Q: Which surface does the binder cover? The target is an archaeal GIY-YIG domain-containing protein, or possibly one domain of it: MELLEDKMRVWLESAKFVKAIPGVYVLYNRNKDVIYIGESNNLEETFTKYVETEFEGNECKQKTQSYQREFTNNPKERQIQLIEEFKKQSGKLPSCNTEIALETH

The starting binder is a nanobody, numbered sequentially along its chain: QVKLQQSGGGLVQPGGSLRLSCAASESLDTPNIVGWYRQAPGNQRELVATIISSGRTNYADSVKGRFTISRDNAKNTVYLQMNNLEPGDTAVYYCNLILFYEDSDIVEYWGQGTQVTVSS

Structure prediction before any mutation:
Amino acid sequence: MELLEDKMRVWLESAKFVKAIPGVYVLYNRNKDVIYIGESNNLEETFTKYVETEFEGNECKQKTQSYQREFTNNPKERQIQLIEEFKKQSGKLPSCNTEIALETH
Amino acid sequence: QVKLQQSGGGLVQPGGSLRLSCAASESLDTPNIVGWYRQAPGNQRELVATIISSGRTNYADSVKGRFTISRDNAKNTVYLQMNNLEPGDTAVYYCNLILFYEDSDIVEYWGQGTQVTVSS
Repeated sequence: MELLEDKMRVWLESAKFVKAIPGVYVLYNRNKDVIYIGESNNLEETFTKYVETEFEGNECKQKTQSYQREFTNNPKERQIQLIEEFKKQSGKLPSCNTEIALETH
Repeated sequence: QVKLQQSGGGLVQPGGSLRLSCAASESLDTPNIVGWYRQAPGNQRELVATIISSGRTNYADSVKGRFTISRDNAKNTVYLQMNNLEPGDTAVYYCNLILFYEDSDIVEYWGQGTQVTVSS
């Protein structure tokens, strides 16, 4: 399901144009499943790094096809709320929010 | 690794009260979510209540008004106060901790489980 009120945005088309503002983001795979819920003090810096490094080599996040973002001055708190809501709805954490990202070491 | 030590369960009559405790082996100053889940025989594990590090709480509809989740940060402990207990509250209760590290992704821990039995 869509976790944010933002429209669903295509990663390859628009990720590079996100504003340099604090916020949260939700990554979706091609089936529109939530795969990652993130926060950033500067969304542009975070998204630019993801684009330039193919998600820092994280194979889970590389399945991203679309995303939503929301601007907030309290991105960590908002991320916690979204994770809580997702776990309430789905019974689990998003697949890419776990420690298994260590595979890219 | 964080260990979660649960205590406070037991046998109680309908209408009675119990307080469950979940003590973390490390400080809960890191942003976190603590939750209580329960599983009765033959059922899937279900969410009971959550509290996030900022203090916001959420409850399953079946326990609203009867259960209260709270935390004592000085003791790294989260509590579930269960009042007006009903036989339908009989289950194994599990504490769940989700930690949000700065450089790492989210890490999840589970407690060992505590039996609560409400016998009519």

A: Mainly the target's helix from Lys76 to Lys88, along with Leu93 and Asn97 nearby. Every structure and binding effect here is a computational prediction, not a measurement.

Q: Say we put I52F and I106E into the binder. Predicted gain, loss, or no real change?

A: A large loss, with no reliable pose. Originally, CDR2's Ile52 rests on target Ile80, and CDR3's Ile106 on target Ile83 and Asn97. Extra bulk at the first site or charge at the second could be responsible.

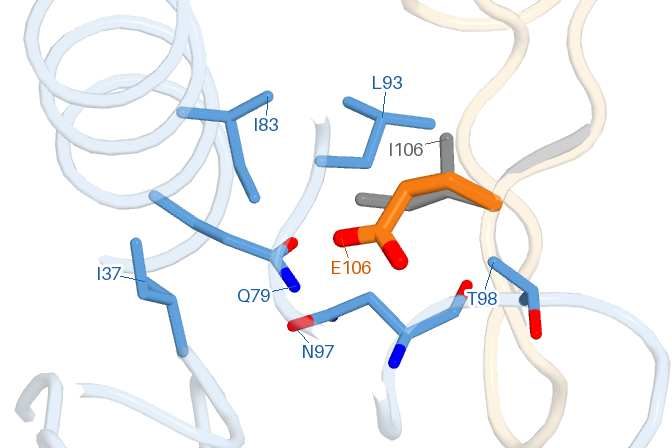
I106E, overlaid on the earlier pose near target Ile83, Leu93 and Asn97, with the old side chain gray, the new one orange and target residues blue. The close-ups each come from a single predicted structure, whose polar contacts are dashed; the discussion ignores those that don't recur across predictions.

Q: Does I52Y alone give the target a stronger predicted partner than the current lead?

A: No, a far weaker one, and its placement is uncertain. The aromatic ring may fit poorly where isoleucine meets target Ile80.

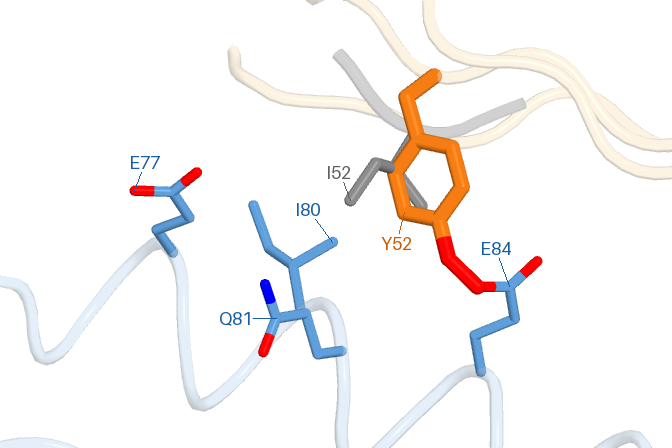
I52Y beside target Glu77, Ile80, Gln81 and Glu84.

Q: Is I106A expected to improve binding, or is it a liability?

A: It's a liability. Alanine keeps the backbone hydrogen bond to target Asn97 and adds one to Glu99, but loses the packing against Ile83 and Asn97. New hydrogen bonds from binder Asp103 and Ser104 apparently cannot replace that nonpolar contact.

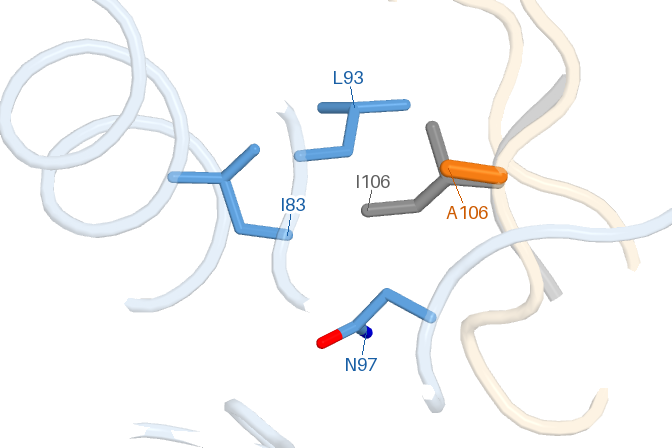
I106A near target Ile83, Leu93 and Asn97.

Q: Suppose we make T50L and S54R in CDR2. Which way does predicted binding go?

A: Down. Arg54 turns a hydrogen bond with target Glu77 into a salt bridge, but Leu50 gives up threonine's hydrogen bond to target Glu84 and touches Lys88 instead. Binder Ile52 also leaves target Ile80. Either change could be the cause.

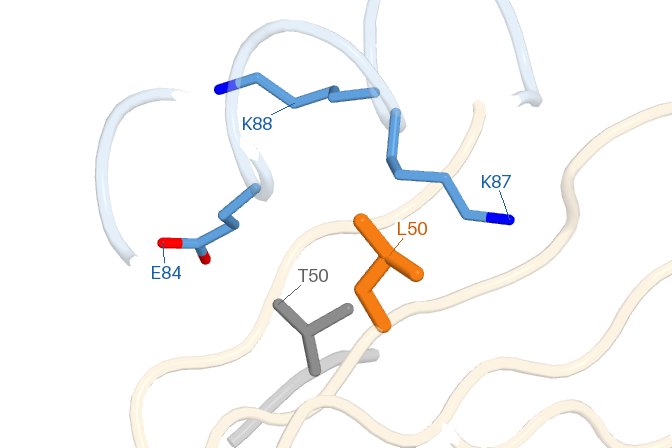
T50L near target Glu84, Lys87 and Lys88.

Q: Would I33L with I106V make a stronger partner in the predictions?

A: No, an equivalent one, so the starting design remains the current lead. In CDR1, Leu33 keeps target Glu84 but lets go of Ile80 and Ile83. Val106 trades target Ile83 for Leru93 and loses its backbone bond to Asn97. New contacts from binder Ile98 and Ser104 may offset this.

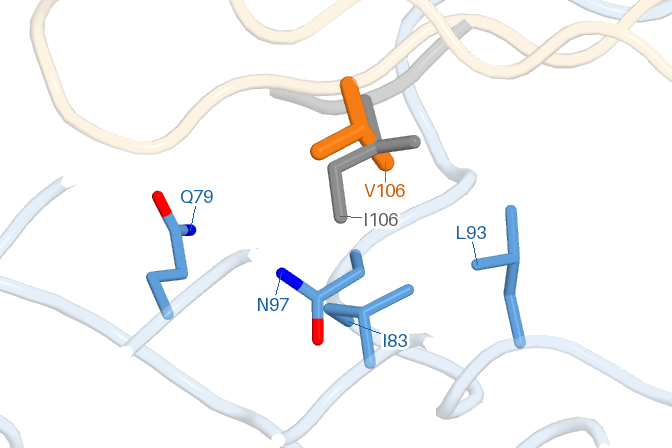
I106V near target Gln79, Ile83, Leu93 and Asn97.

Q: Do R56L, I106T and E108Y together help or hurt modelled binding?

A: They hurt badly, and no dependable pose emerges. Binder Arg56 only grazes target Gln81 to begin with. However, Thr106 makes a packing site more polar, and Tyr108 cannot form glutamate's salt bridge with target Lys87. Their effects cannot be separated.

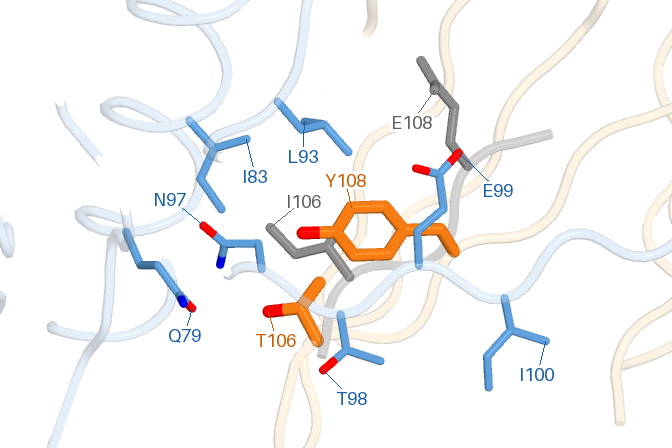
I106T and E108Y near target Ile83, Leu93 and Asn97.

Q: Say we introduce D103G in CDR3. Computed gain, loss, or neither?

A: Gain, and this mutant becomes the current lead. Neither aspartate nor glycine holds a steady target contact here, so contacts don't explain it. Removing a charge or freeing the loop's backbone might help.

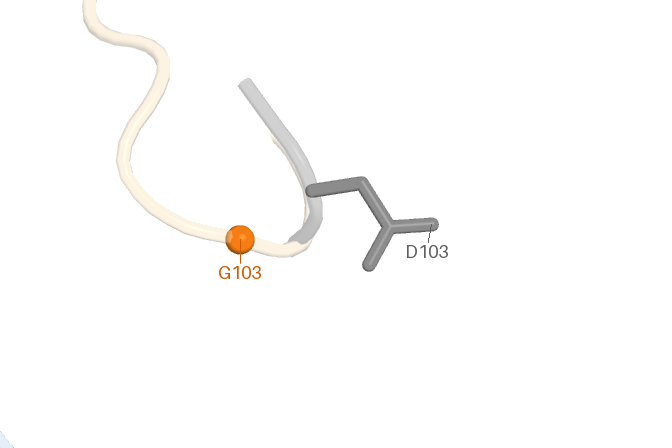
D103G, with no target residue close enough to draw.

Q: Does adding Y101L and I106V give a stronger predicted partner?

A: Yes, and both are carried forward. Binder Leu101, like the tyrosine, hardly reaches target Lys76. Val106 leaves target Ile83 to sit against Leu93, Asn97 and Thr98, restoring a backbone bond to Asn97 that the previous lead lacks. Binder Ser104 also bonds to Asn97. CDR3 may be better seated, though neither change can claim sole credit.

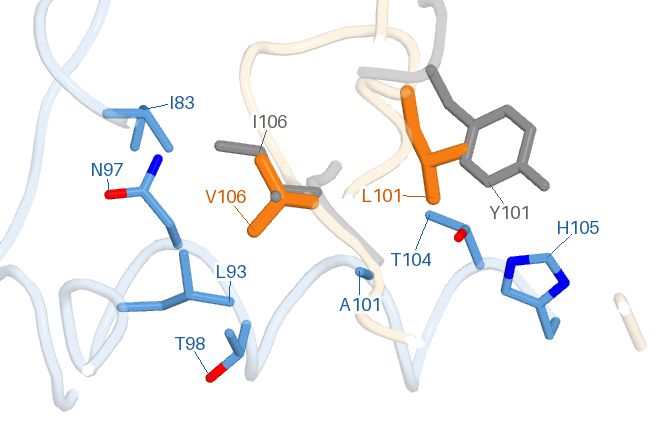
I106V and Y101L, with target Ile83, Leu93, Asn97 and Thr98.

Q: Are I52E, N96R and S104R an expected improvement or a liability?

A: A severe liability, leaving no trustworthy pose. Glu52 puts charge where the binder meets target Ile80, and Arg96 brings positive charge near target Lys87. Arg104 adds bulk where serine's backbone bonds to target Gln79 and Asn97. Any of these could matter.

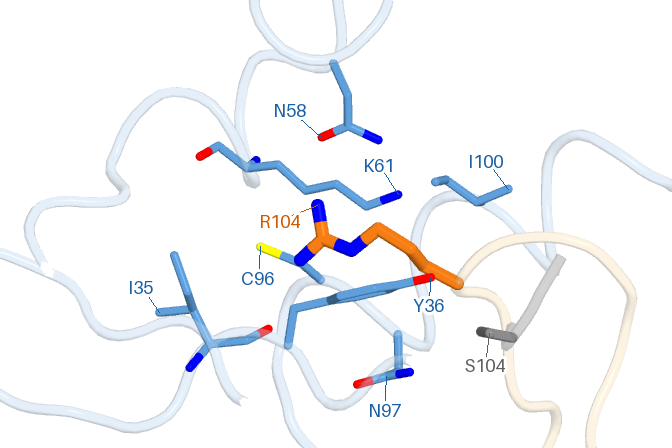
S104R, overlaid on the earlier pose near target Tyr36, Lys61 and Asn97.

Q: What is predicted if we engineer in P31I and S104V?

A: A large loss. In CDR1, Ile31 touches target Lys76 and Ile80 just as proline does. Val104 lies against target Tyr36 but lacks serine's backbone bonds to Gln79 and Asn97. Those lost bonds, or the loss of proline's rigidity, may explain it.

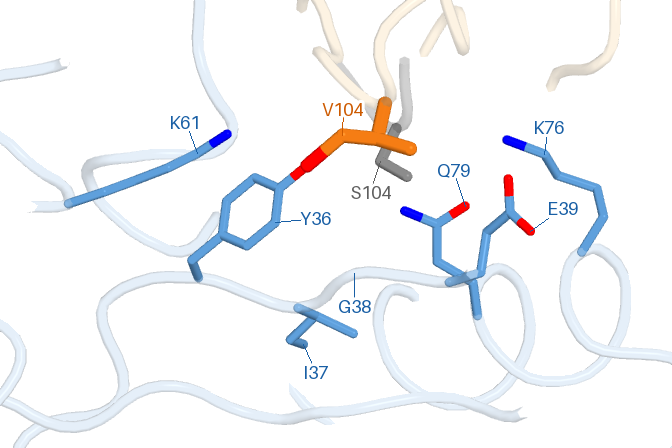
S104V near target Tyr36, Gly38, Glu39 and Gln79.

Q: Would F100W with V106T give the target a stronger modelled partner?

A: No, a much weaker one. Binder Trp100 keeps phenylalanine's contacts with target Gln79, Ile80 and Ile83, reaches Lys76 and hydrogen-bonds to Gln79. Thr106 also gains hydrogen bonds, but loses valine's packing on target Leu93, Asn97 and Thr98. That packing may be worth more, although the larger ring could also be unhelpful.

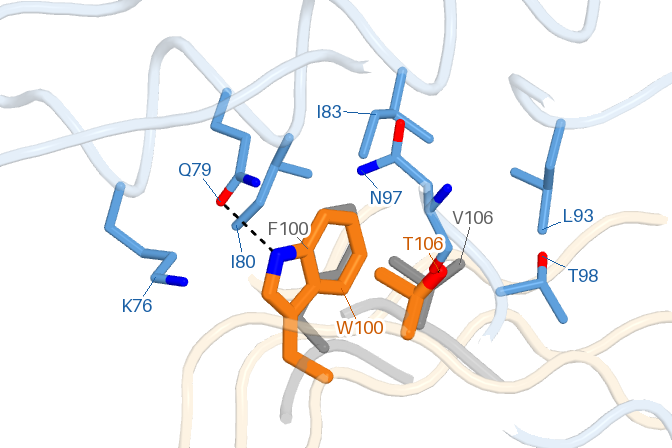
F100W and V106T near target Gln79, Ile80, Ile83, Leu93 and Asn97.

Q: On the current lead, does I52Y improve predicted binding or harm it?

A: It harms it greatly. Tyrosine touches target Ile80 and adds packing and a hydrogen bond at Glu84. However, binder Pro31 loses target Lys76 and Ile80, and binder Ile33 loses Ile83. The ring seems to displace CDR1.

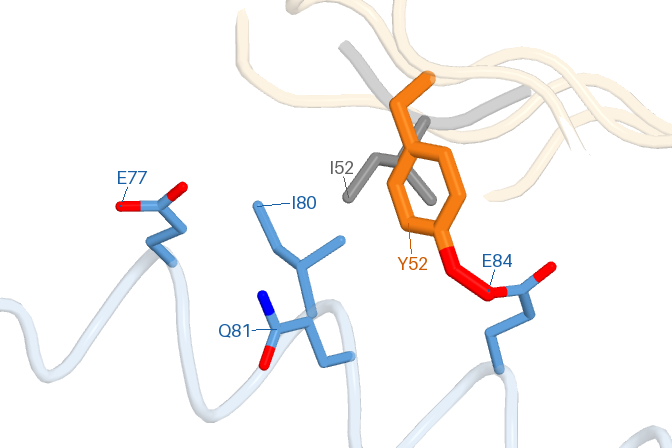
I52Y with target Glu77, Ile80, Gln81 and Glu84.

Q: Say we make I52S instead. Predicted gain or loss?

A: A large loss. Serine makes no lasting contact, giving up target Ile80, and binder Ile33 slips off Ile83. That is despite new salt bridges from binder Arg56 to target Glu77 and Glu84. Position 52 appears to need both isoleucine's size and its nonpolar character.

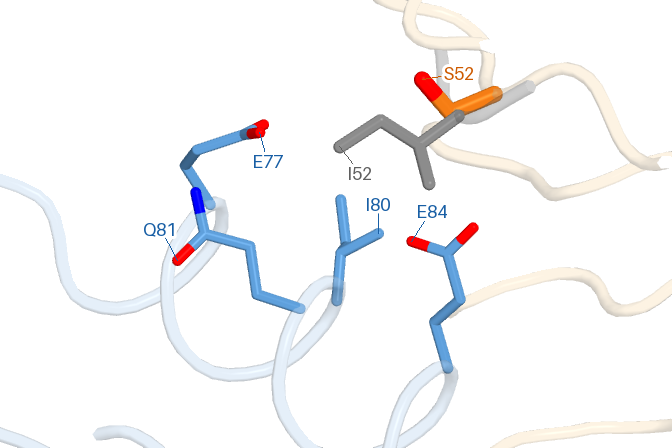
I52S near target Glu77, Ile80, Gln81 and Glu84.

Q: Do T50N and V106D make a stronger partner, as computed?

A: No, a far weaker one, with no well-defined pose. Asn50 may not reproduce threonine's hydrogen bond and packing with target Glu84. Asp106 puts a charge where valine meets target Leu93, which is probably costly, though it isn't tested alone.

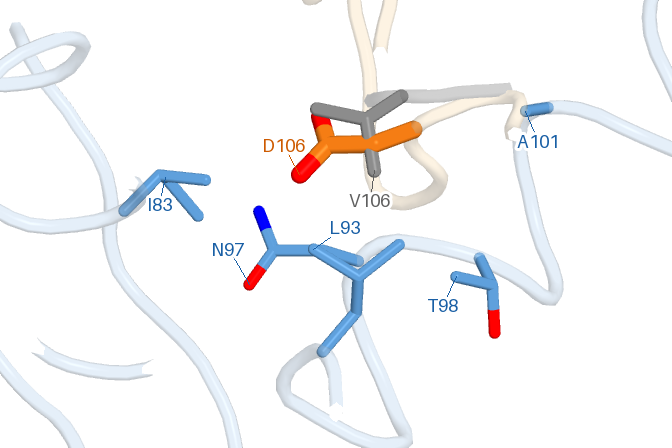
V106D, overlaid on the earlier pose near target Leu93, Asn97 and Thr98.

Q: Are I33L, R56K and N96D expected to help, or are they a liability?

A: They improve predicted binding, and all three join the current lead. In CDR3, Asp96 forms a salt bridge with target Lys87, which the previous lead's asparagine only brushes. Binder Tyr37 and Ile98 now pack against that lysine too. Leu33 again keeps only target Glu84, and Lys56 stays as marginal at Gln81 as arginine. The salt bridge is a plausible cause, but no mutant isolates it.

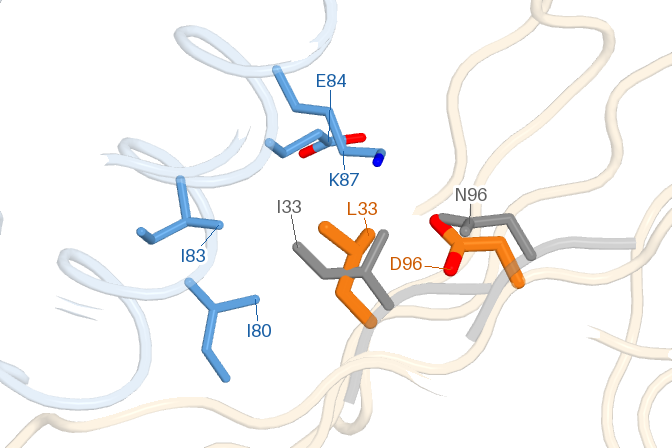
I33L and N96D near target Ile80, Ile83, Glu84 and Lys87.

Q: Suppose we add I98L and V106S. How does predicted binding respond?

A: With a large loss. Binder Leu98 keeps target Leu93 but loses Lys87. Ser106 hydrogen-bonds to the backbone of target Asn97, but gives up valine's packing and backbone-to-backbone bond there. Binder Gly103 and Ser104 lose their backbone bonds to target Tyr36 and Asn97, suggesting that the pair unsettles CDR3.

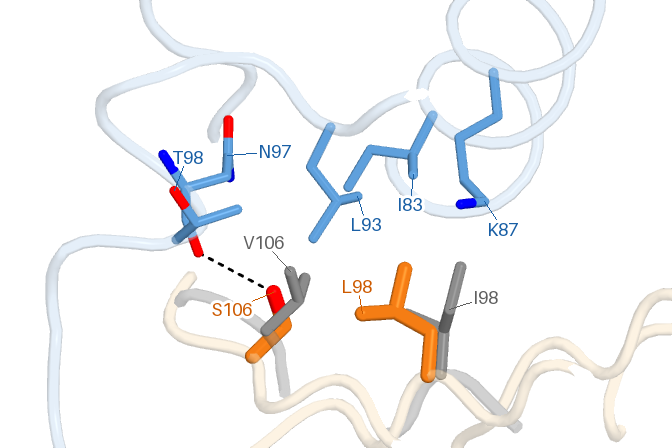
V106S and I98L near target Lys87, Leu93 and Asn97.

Q: Which design is best overall?

A: The one carrying I33L, R56K, N96D, Y101L, D103G and I106V, predicted to bind far better than the start and with a confidently modelled interface: QVKLQQSGGGLVQPGGSLRLSCAASESLDTPNLVGWYRQAPGNQRELVATIISSGKTNYADSVKGRFTISRDNAKNTVYLQMNNLEPGDTAVYYCDLILFLEGSDVVEYWGQGTQVTVSS

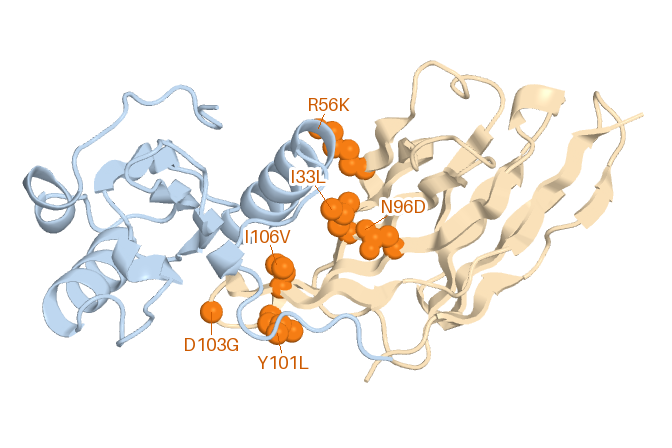
The final complex, with the target pale blue, the binder pale orange and side chains that differ from the start as orange spheres.

Q: So what does this target want from a binder?

A: The predictions favor nonpolar side chains of the right size against its helix: binder Ile52 on target Ile80, and Phe100 across Gln79, Ile80 and Ile83. Beside these, binder Thr50 and Asn58 hydrogen-bond to target Glu84, and Ser54 to Glu77. Target Lys87 suits acidic partners, binder Asp96 and Glu108, with Tyr37 and Ile98 packed against it.

In CDR3, they favor glycine at 103 and serine at 104, whose backbones bond to target Tyr36, Gln79 and Asn97, and valine or isoleucine at 106 against Asn97.

The clearest things to avoid are tyrosine or serine at 52 and alanine at 106. Every mutant with a polar or charged residue at 106 also fares much worse, though always alongside other changes. Extra hydrogen bonds or salt bridges do not appear to repay lost packing at these two positions.